# Mutating a nanobody against a putative gamma-glutamylcyclotransferase

The target was the putative gamma-glutamylcyclotransferase of Desulforhopalus sp. IMCC35007: MPNSYDMMQAMELLTSPLKFYFFPMTMSNLFTYGSLMCADIMYQVSGQQPIHQAAYLDDYFCSQMHDETYPGIAPSDGNRVKGVLYLNLDHLALSRLDSFEGEYYERKEVSVLTESCGQVLAMAYIIKPQFRHLMTGTPWNYEQFLHTGKRQFEMNYLGFTRI

The starting nanobody, numbered sequentially along its chain, was: QVQLVESGGGLVQAGGSLRLSCAASGYISSIYQIGWFRQAPGKEREGVAAMSWNGSQTLYADSVKGRFTISRDKGKNTVYLQMDSLKPEDTATYYCAAGTSPESYAAYEQWGQGTQVTVSS

Predicted structure:
């Protein structure tokens, strides 16, 4: 059974003289601050091996999430999130990442500071306002994630993808 | 565990061309990205060009787009930087660097010793 999304895309390709208008695969940068900072996890989730570098997102706070090994960010004046900026992700990679991140997050444009290029526009997954009560307020610890949480996270991801 | 050796630098007149090479050896399977960086005297080191190890992505600094090309022979562990239409402001020590630690904030952990490029006006 063809879904409406697939059929709509096919019709637009066949009938529109402005094919680039709908289907230019826009390349997007993505700022990450949790499990996706690990380039091996990024590859497993997105299917891309994007080029990356360190970056900072000002006026956000990276918090532990209740009962989760992964973090969330939300606006917070005067705070700064250290993370990894991935460059030039295509539409398919972003679609996979949207599915991976799930219902708590929305992908929004932010400006991040890089060491080499100053401020760079990127997308980031930010906790939706209605779910911000799930943020504990305790700073998330990437080093602790690497030590204990990454193995559990990889097990959950591999179990999910082994269907 | 990965070693990088640059070659191909030298003195060239403005408008000329050079091709830099970066030979990678050791635990090559750990490389996920590789790039060229440069540092002129009194300036901070800057990225010039980068590519994913599988070749699916390339990136260039705005100052070199259309003049420089990064490439890799998939059958060899050598990365190239073709530099055309060279300008005096391209004068710098050029470094090859590889990312090998997927968990590190530092995107490039393994560095070569550098090769000098001097562009005379």
């Amino acid at each position: 059974m063809p879904n409406s999304y697939d059929m709509m895309q096919a019709m637009e390709l066949l009938t529109s003289p402005l094919k680039f208008y709908f289907f230019p695969m826009t390349m997007s940068n993505l700022f990450t601050y949790g499990s996706l900072m690990c380039a091996d996890i990024m590859y497993q989730v997105s299917g891309q091996q994007p080029i990356h570098q360190a970056a900072y997102l000002d006026d956000y706070f990276c918090s532990q999430m209740h009962d989760e090994t992964y973090p969330g960010i939300a606006p917070s004046d005067g705070n700064r999130v250290k993370g990894v900026l991935y460059l030039n992700l295509d539409h398919l990679a972003l679609s996979r990442l949207d599915s991976f991140e799930g219902e708590y997050y929305e992908r929004k444009e932010v400006s991040v500071l890089t060491e080499s290029c100053g401020q760079v526009l990127a997308m980031a997954y930010i906790i939706k306002p209605q779910f911000r009560h799930l943020m504990t307020g305790t700073p998330w610890n990437y080093e602790q994630f690497l030590h204990t949480g990454k193995r559990q996270f990889e097990m959950n991801y591999l179990g999910f993808t082994r269907i | 565990q990965v070693q990088l050796v640059e070659s191909g630098g030298g003195l060239v007149q403005a408008g000329g061309s050079l091709r830099l090479s970066c030979a990678a050896s050791g635990y090559i399977s750990s490389i996920y990205q590789i790039g060229w960086f440069r540092q002129a005297p009194g300036k901070e080191r800057e990225g010039v060009a980068a590519m994913s190890w599988n070749g699916s992505q390339t990136l260039y600094a705005d100052s070199v787009k259309g003049r420089f090309t990064i490439s890799r022979d998939k059958g060899k562990n050598t990365v190239y930087l073709q530099m055309d239409s060279l300008k005096p402001e391209d004068t710098a020590t050029y470094y090859c660097a590889a990312g090998t630690s997927p968990e590190s904030y530092a995107a490039y952990e393994q560095w070569g010793q550098g090769t000098q490029v001097t562009v005379s006006s």

All structures and binding outcomes described here were computed predictions, and none was measured experimentally.

Candidate 1. Ser52 to Trp changed a CDR2 residue that rested against the target's Gln49. Predicted binding was far worse than for the starting design, which remained the reference. The nanobody could no longer be placed reliably, probably because the bulky indole had no room beside this target loop.

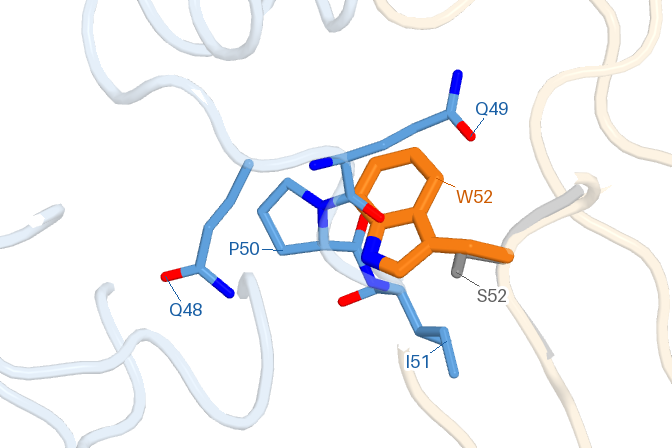
Ser52 to Trp, laid onto the earlier pose, with the old side chain gray, the new one orange and target Gln48, Gln49, Pro50 and Ile51 blue. These views use one predicted model apiece and draw its polar contacts as dashes; the discussion ignores those that don't recur across predictions.

Candidate 2. Ile28 to Thr altered a CDR1 position with no steady target contact. The mutation was predicted to improve binding and was carried forward. The smaller, more polar threonine also stayed clear of the target, so contacts did not explain the gain.

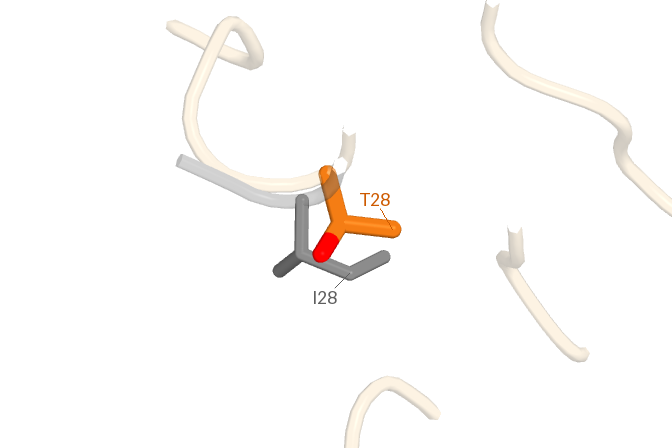
Ile28 to Thr, with no target residue close enough to draw.

Candidate 3. Thr58 to Ala in CDR2 came with Ala106 to Gly in CDR3. Thr58 had grazed the target's Ile51 and Asn88, while Ala106 had no regular partner. This better predicted binder became the reference. Ala58 still brushed Ile51, and Gly106 lightly met target His52 and Gln53. Trimming side chains may have allowed a closer fit, though neither mutation was tested alone.

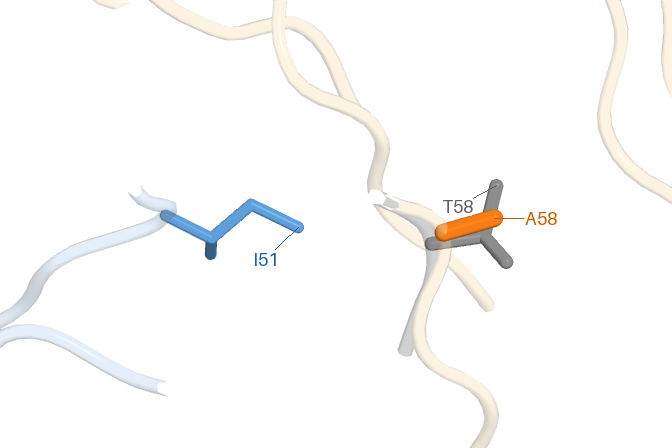
Thr58 to Ala beside target Ile51.

Candidate 4. Pro102 to Ser and Tyr105 to Met both lay in CDR3. Pro102 had a backbone hydrogen bond with target Ala39 and leaned on Asp40. Tyr105 lay against target Met37, Lys82, Gly83, Val84 and Tyr142, its backbone bonded to that of Ala54. The modelled interface deteriorated, and the pair was dropped. Serine preserved proline's contacts, but methionine lost Gly83 and the Ala54 bond, and CDR1 and CDR2 also shed contacts. A flexible chain may have replaced the flat ring poorly, although either mutation could have contributed.

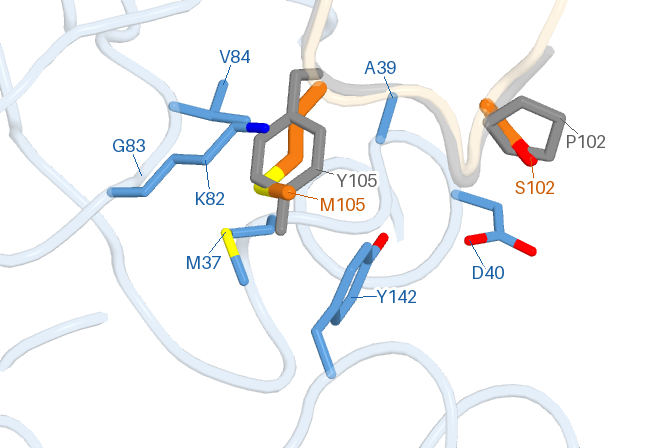
Tyr105 to Met and Pro102 to Ser with target Met37, Ala39, Asp40, Lys82, Gly83, Val84 and Tyr142.

Candidate 5. Tyr32 to Arg in CDR1 was paired with Leu59 to Glu in CDR2. The tyrosine had touched target Ala39, Asp40 and Gln49, and the leucine Ile51 and Leu87. The candidate was predicted to bind far worse and was discarded. No dependable binding arrangement emerged. Burying charges against nonpolar side chains was a plausible cost at either site.

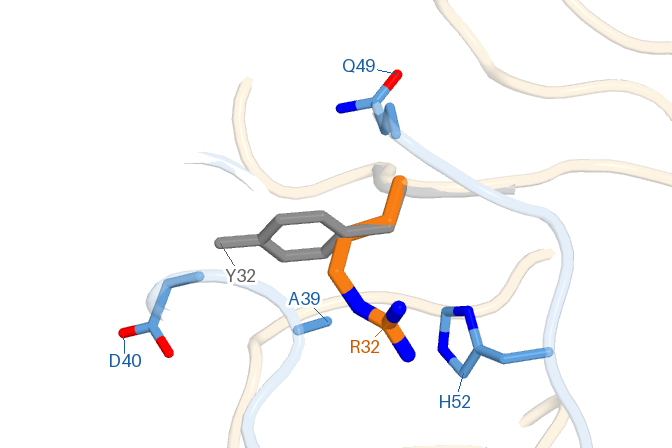
Tyr32 to Arg, laid onto the earlier pose, with target Ala39, Asp40, Gln49 and His52.

Candidate 6. Ser52 to His and Asn54 to Gln enlarged two CDR2 residues that touched target Gln49, with Asn54 also hydrogen bonding to it through its backbone. Together they were predicted to impair binding severely, and the reference stood. The complex became uncertain, consistent with crowding at position 52, although Gln54 may have shared the blame.

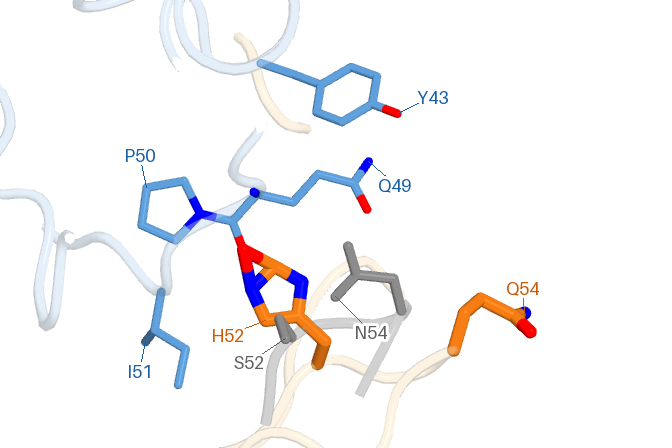
Ser52 to His and Asn54 to Gln with target Tyr43, Gln49, Pro50 and Ile51.

Candidate 7. Ala50 to Val changed a CDR2 residue lying against target Ile51, and Ser101 to Val a CDR3 residue without a stable contact. The modelled interface improved, and both entered the reference. Val50 kept the Ile51 contact, while Val101 found no partner. Nanobody Leu59 eased away from Ile51, and Glu103 neared the target's similarly charged Asp40. Fuller hydrophobic coverage of Ile51 was one possible explanation, but the mutations were not separated.

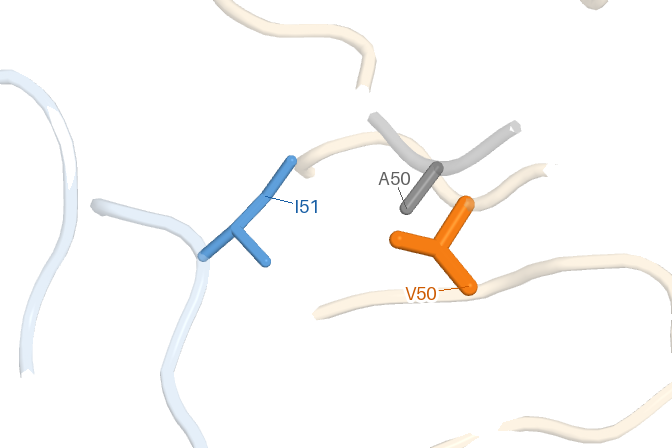
Ala50 to Val beside target Ile51.

Candidate 8. Pro102 to Gln replaced the ring that sat against Ala39 and Asp40 in a target helix. This was a far poorer predicted binder and was set aside. It had no well-defined position on the target. Proline probably offered a compact surface and a restrained backbone that the long, polar glutamine could not supply.

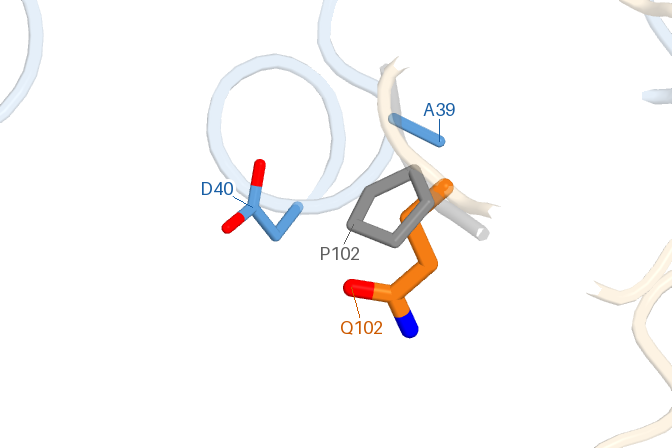
Pro102 to Gln with target Ala39 and Asp40.

Candidate 9. Tyr105 to Asp exchanged the ring lying among target Met37, Lys82, Gly83, Val84 and Tyr142 for a short acid. Predicted binding became far worse, so tyrosine stayed. Aspartate kept the Ala54 backbone bond and formed a salt bridge with Lys82, but packed only against those two residues. The new charge pair apparently could not repay the loss of broad packing.

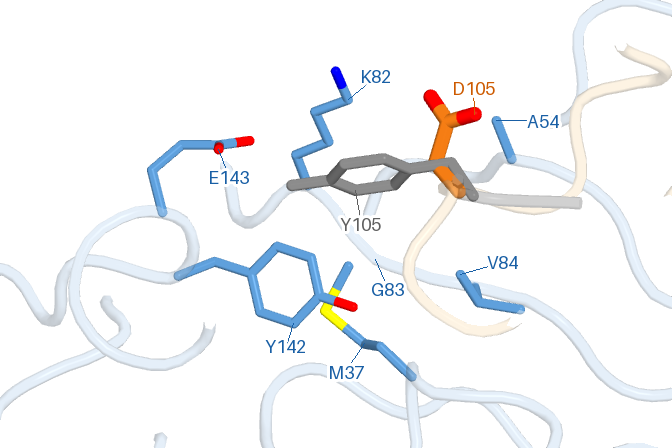
Tyr105 to Asp with target Met37, Ala54, Lys82, Gly83, Val84, Tyr142 and Glu143.

Candidate 10. Gly106 to Asp added a side chain where CDR3 skimmed target His52 and Gln53. The modelled interface deteriorated sharply, and glycine was retained. Asp106 made no lasting contact, and its neighbour Tyr105 lost both target Val84 and the bond to Ala54. The loop probably needed a very small residue here to seat the tyrosine.

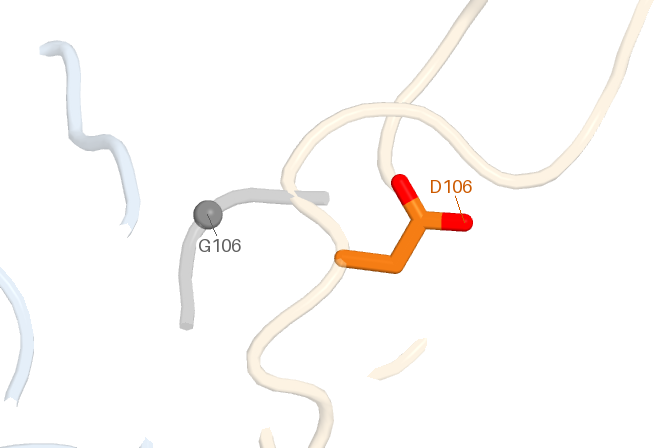
Gly106 to Asp, with the old binder laid onto the new pose and no target residue close enough to draw.

Candidate 11. Tyr32 to His and Tyr105 to Leu replaced one ring touching target Ala39 and Asp40 and another covering the patch around Met37. The pair was predicted to impair binding greatly and was not kept. His32 lost Asp40, and Leu105 lost Gly83 while retaining the Ala54 bond. Both smaller side chains may have covered the target less fully.

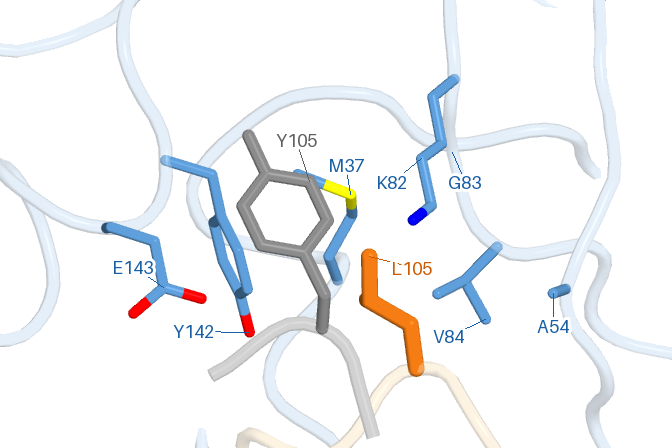
Tyr105 to Leu with target Met37, Ala54, Lys82, Gly83, Val84, Tyr142 and Glu143.

Candidate 12. Ser52 to Met accompanied Leu59 to Thr. In the reference, the serine only grazed target Gln49 and Ile51, and the leucine Ile51 and Leu87. A far poorer predicted binder resulted, leaving the reference unchanged. No reliable docking was found. Added bulk at position 52 was again a likely cause, though the effect of Thr59 was unresolved.

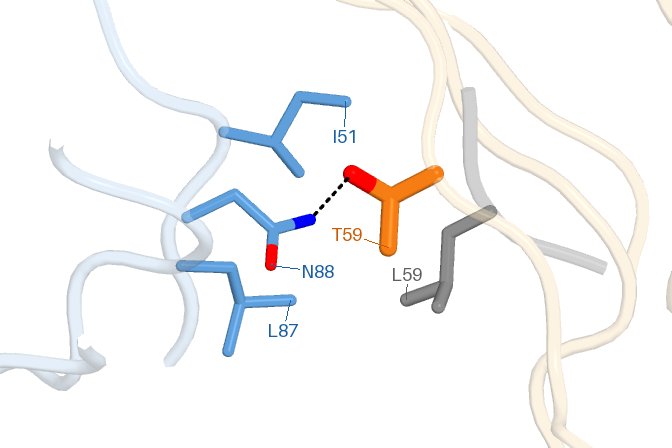
Leu59 to Thr with target Ile51, Leu87 and Asn88.

Candidate 13. Leu59 to Ser and Pro102 to Ile altered the light contact with target Ile51 and Leu87 and the packing against Ala39 and Asp40, respectively. The candidate was predicted to bind worse and was dropped. Both new residues kept those contacts, but nanobody Tyr32 lost Asp40. Nanobody Glu103 moved away from Asp40, settled against target Tyr142 and lost its salt bridge to Lys150. The cost may therefore have come through shifted neighbours.

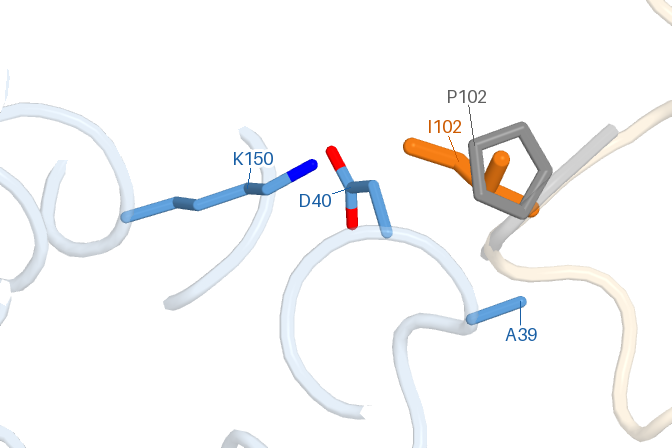
Pro102 to Ile with target Ala39, Asp40 and Lys150.

Candidate 14. Pro102 to Gly and Tyr105 to Asp removed the CDR3 rings that met target Ala39 and Asp40 and the Met37 patch. They were predicted to impair binding, and neither was adopted. Gly102 had no steady contact, Asp105 held only Lys82, with a salt bridge, and Glu103 let go of target Tyr142 and Leu146. Nanobody Tyr32, Leu59 and Val101 gained contacts with target Tyr43, Ile51 and Asp40, respectively, perhaps explaining why the decline was milder than with Asp105 alone.

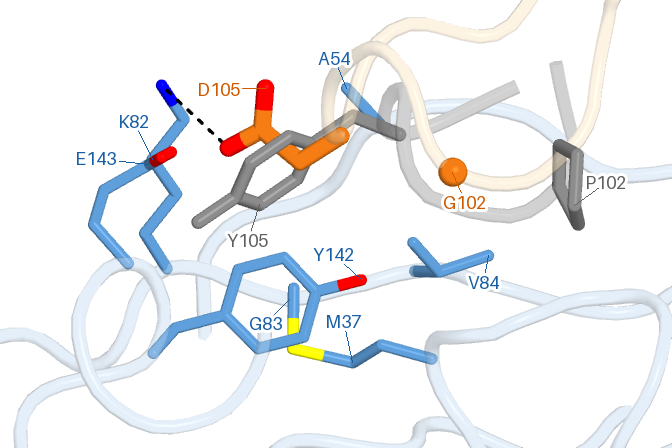
Tyr105 to Asp and Pro102 to Gly with target Met37, Ala54, Lys82, Gly83, Val84, Tyr142 and Glu143.

Candidate 15. Met51 to Asn and Ser52 to Pro changed adjacent CDR2 residues that brushed target Ile51, with the serine also near Gln49. The nanobody was predicted to bind far worse, and the reference held. Its placement became uncertain. Proline may have distorted the loop, or losing methionine may have weakened the loop's hydrophobic support.

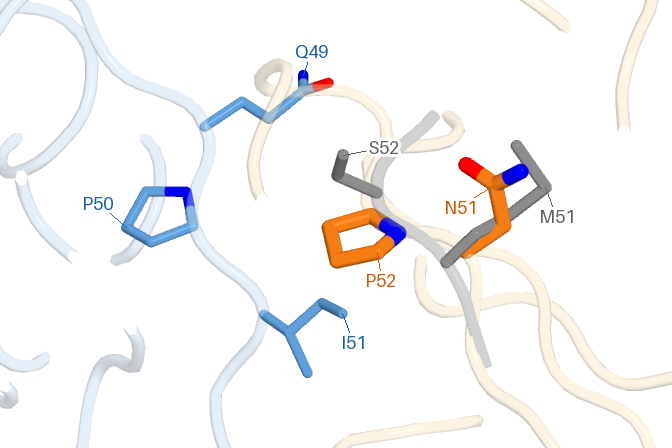
Met51 to Asn and Ser52 to Pro, laid onto the earlier pose, with target Gln49, Pro50 and Ile51.

Candidate 16. Glu109 to Asp shortened an acidic CDR3 residue that had no consistent target contact. The modelled interface improved, making this the reference. Asp109 likewise stayed off the target, while nanobody Leu59 regained its packing against target Ile51. The benefit was presumably indirect, and the contacts did not show how it arose.

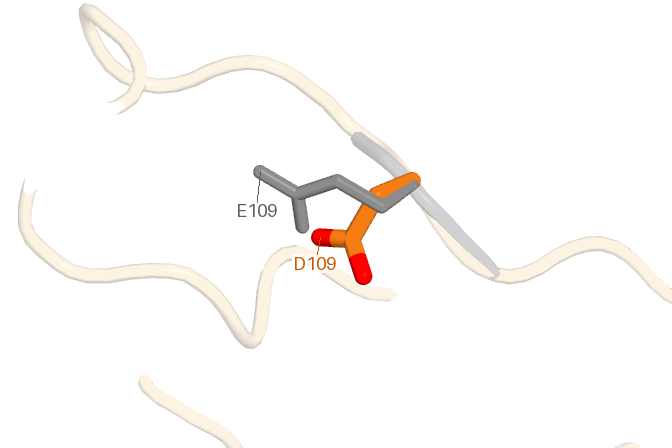
Glu109 to Asp, with no target residue close enough to draw.

Candidate 17. Tyr105 to Leu, now on its own, replaced the residue touching target Met37, Ala54, Lys82, Gly83, Val84 and Tyr142. It gave a poorer predicted binder and was not retained. Leucine kept the backbone bond but lost packing against Ala54 and Gly83, and nanobody Leu59 loosened from target Ile51. Hydrophobicity alone seemed insufficient without the broad ring. The steeper fall in candidate 11 suggested that His32 had also been costly, although the references differed.

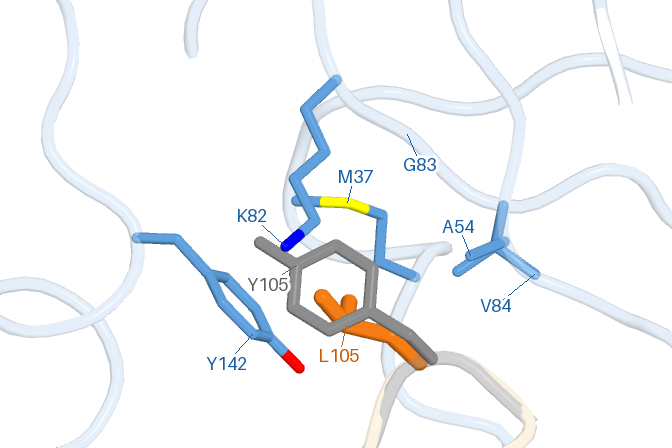
Tyr105 to Leu with target Met37, Ala54, Lys82, Gly83, Val84 and Tyr142.

Candidate 18. Ile31 to Leu changed a CDR1 residue in glancing contact with target Gln49. Predicted binding was essentially unchanged, and isoleucine stayed. Leucine made the same faint contact, suggesting that branching mattered little at this edge of the interface.

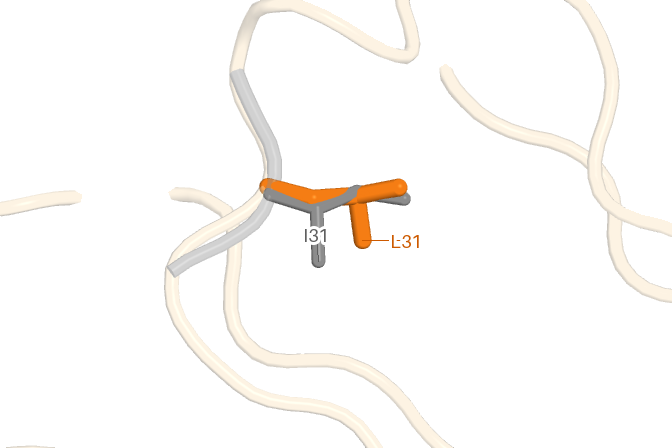
Ile31 to Leu, with no target residue close enough to draw.

The best design was candidate 16, which carried Ile28 to Thr, Ala50 to Val, Thr58 to Ala, Ser101 to Val, Ala106 to Gly and Glu109 to Asp. It had a confidently modelled interface and was predicted to bind far better than the starting nanobody.

Its sequence was: QVQLVESGGGLVQAGGSLRLSCAASGYTSSIYQIGWFRQAPGKEREGVAVMSWNGSQALYADSVKGRFTISRDKGKNTVYLQMDSLKPEDTATYYCAAGTVPESYGAYDQWGQGTQVTVSS

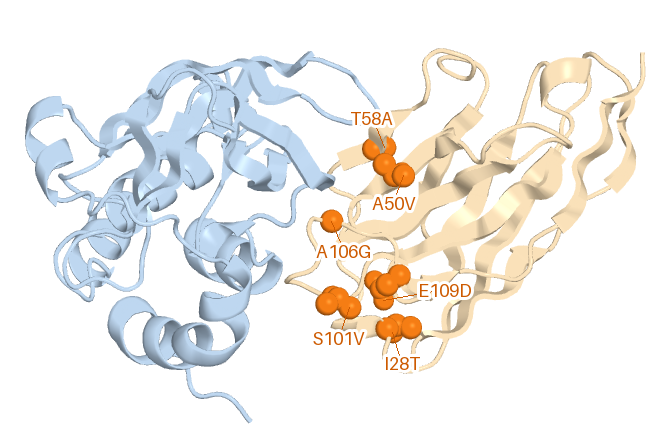
The final complex, with the target pale blue, the nanobody pale orange and side chains that differ from the start as orange spheres.

In CDR3, the predictions favored a broad aromatic residue at 105, spanning target Met37, Lys82 to Val84 and Tyr142, with a backbone bond to Ala54. They also favored compact Pro102 against target Ala39 and Asp40, and a minimal residue at 106. Nanobody Glu103, never mutated, supplied a salt bridge to target Lys150 and a backbone hydrogen bond to Tyr142.

Elsewhere, they favored Tyr32 beside the target's Ala39, a small serine at 52, and nonpolar Val50 and Leu59 around target Ile51, although the evidence at 32, 50 and 59 came from paired mutations. Nanobody Gln33, Asn54 and Gln57 added hydrogen bonds to target His52, to Gln49, and to the backbone of Ile51, Leu87 and Asn88, respectively.

The predictions disfavored bulk at 52, an acid at 105 or 106, and every candidate that replaced Tyr32, Ser52, Leu59, Pro102 or Tyr105. The predicted gains came from modest changes around these positions that left the main contacts in place.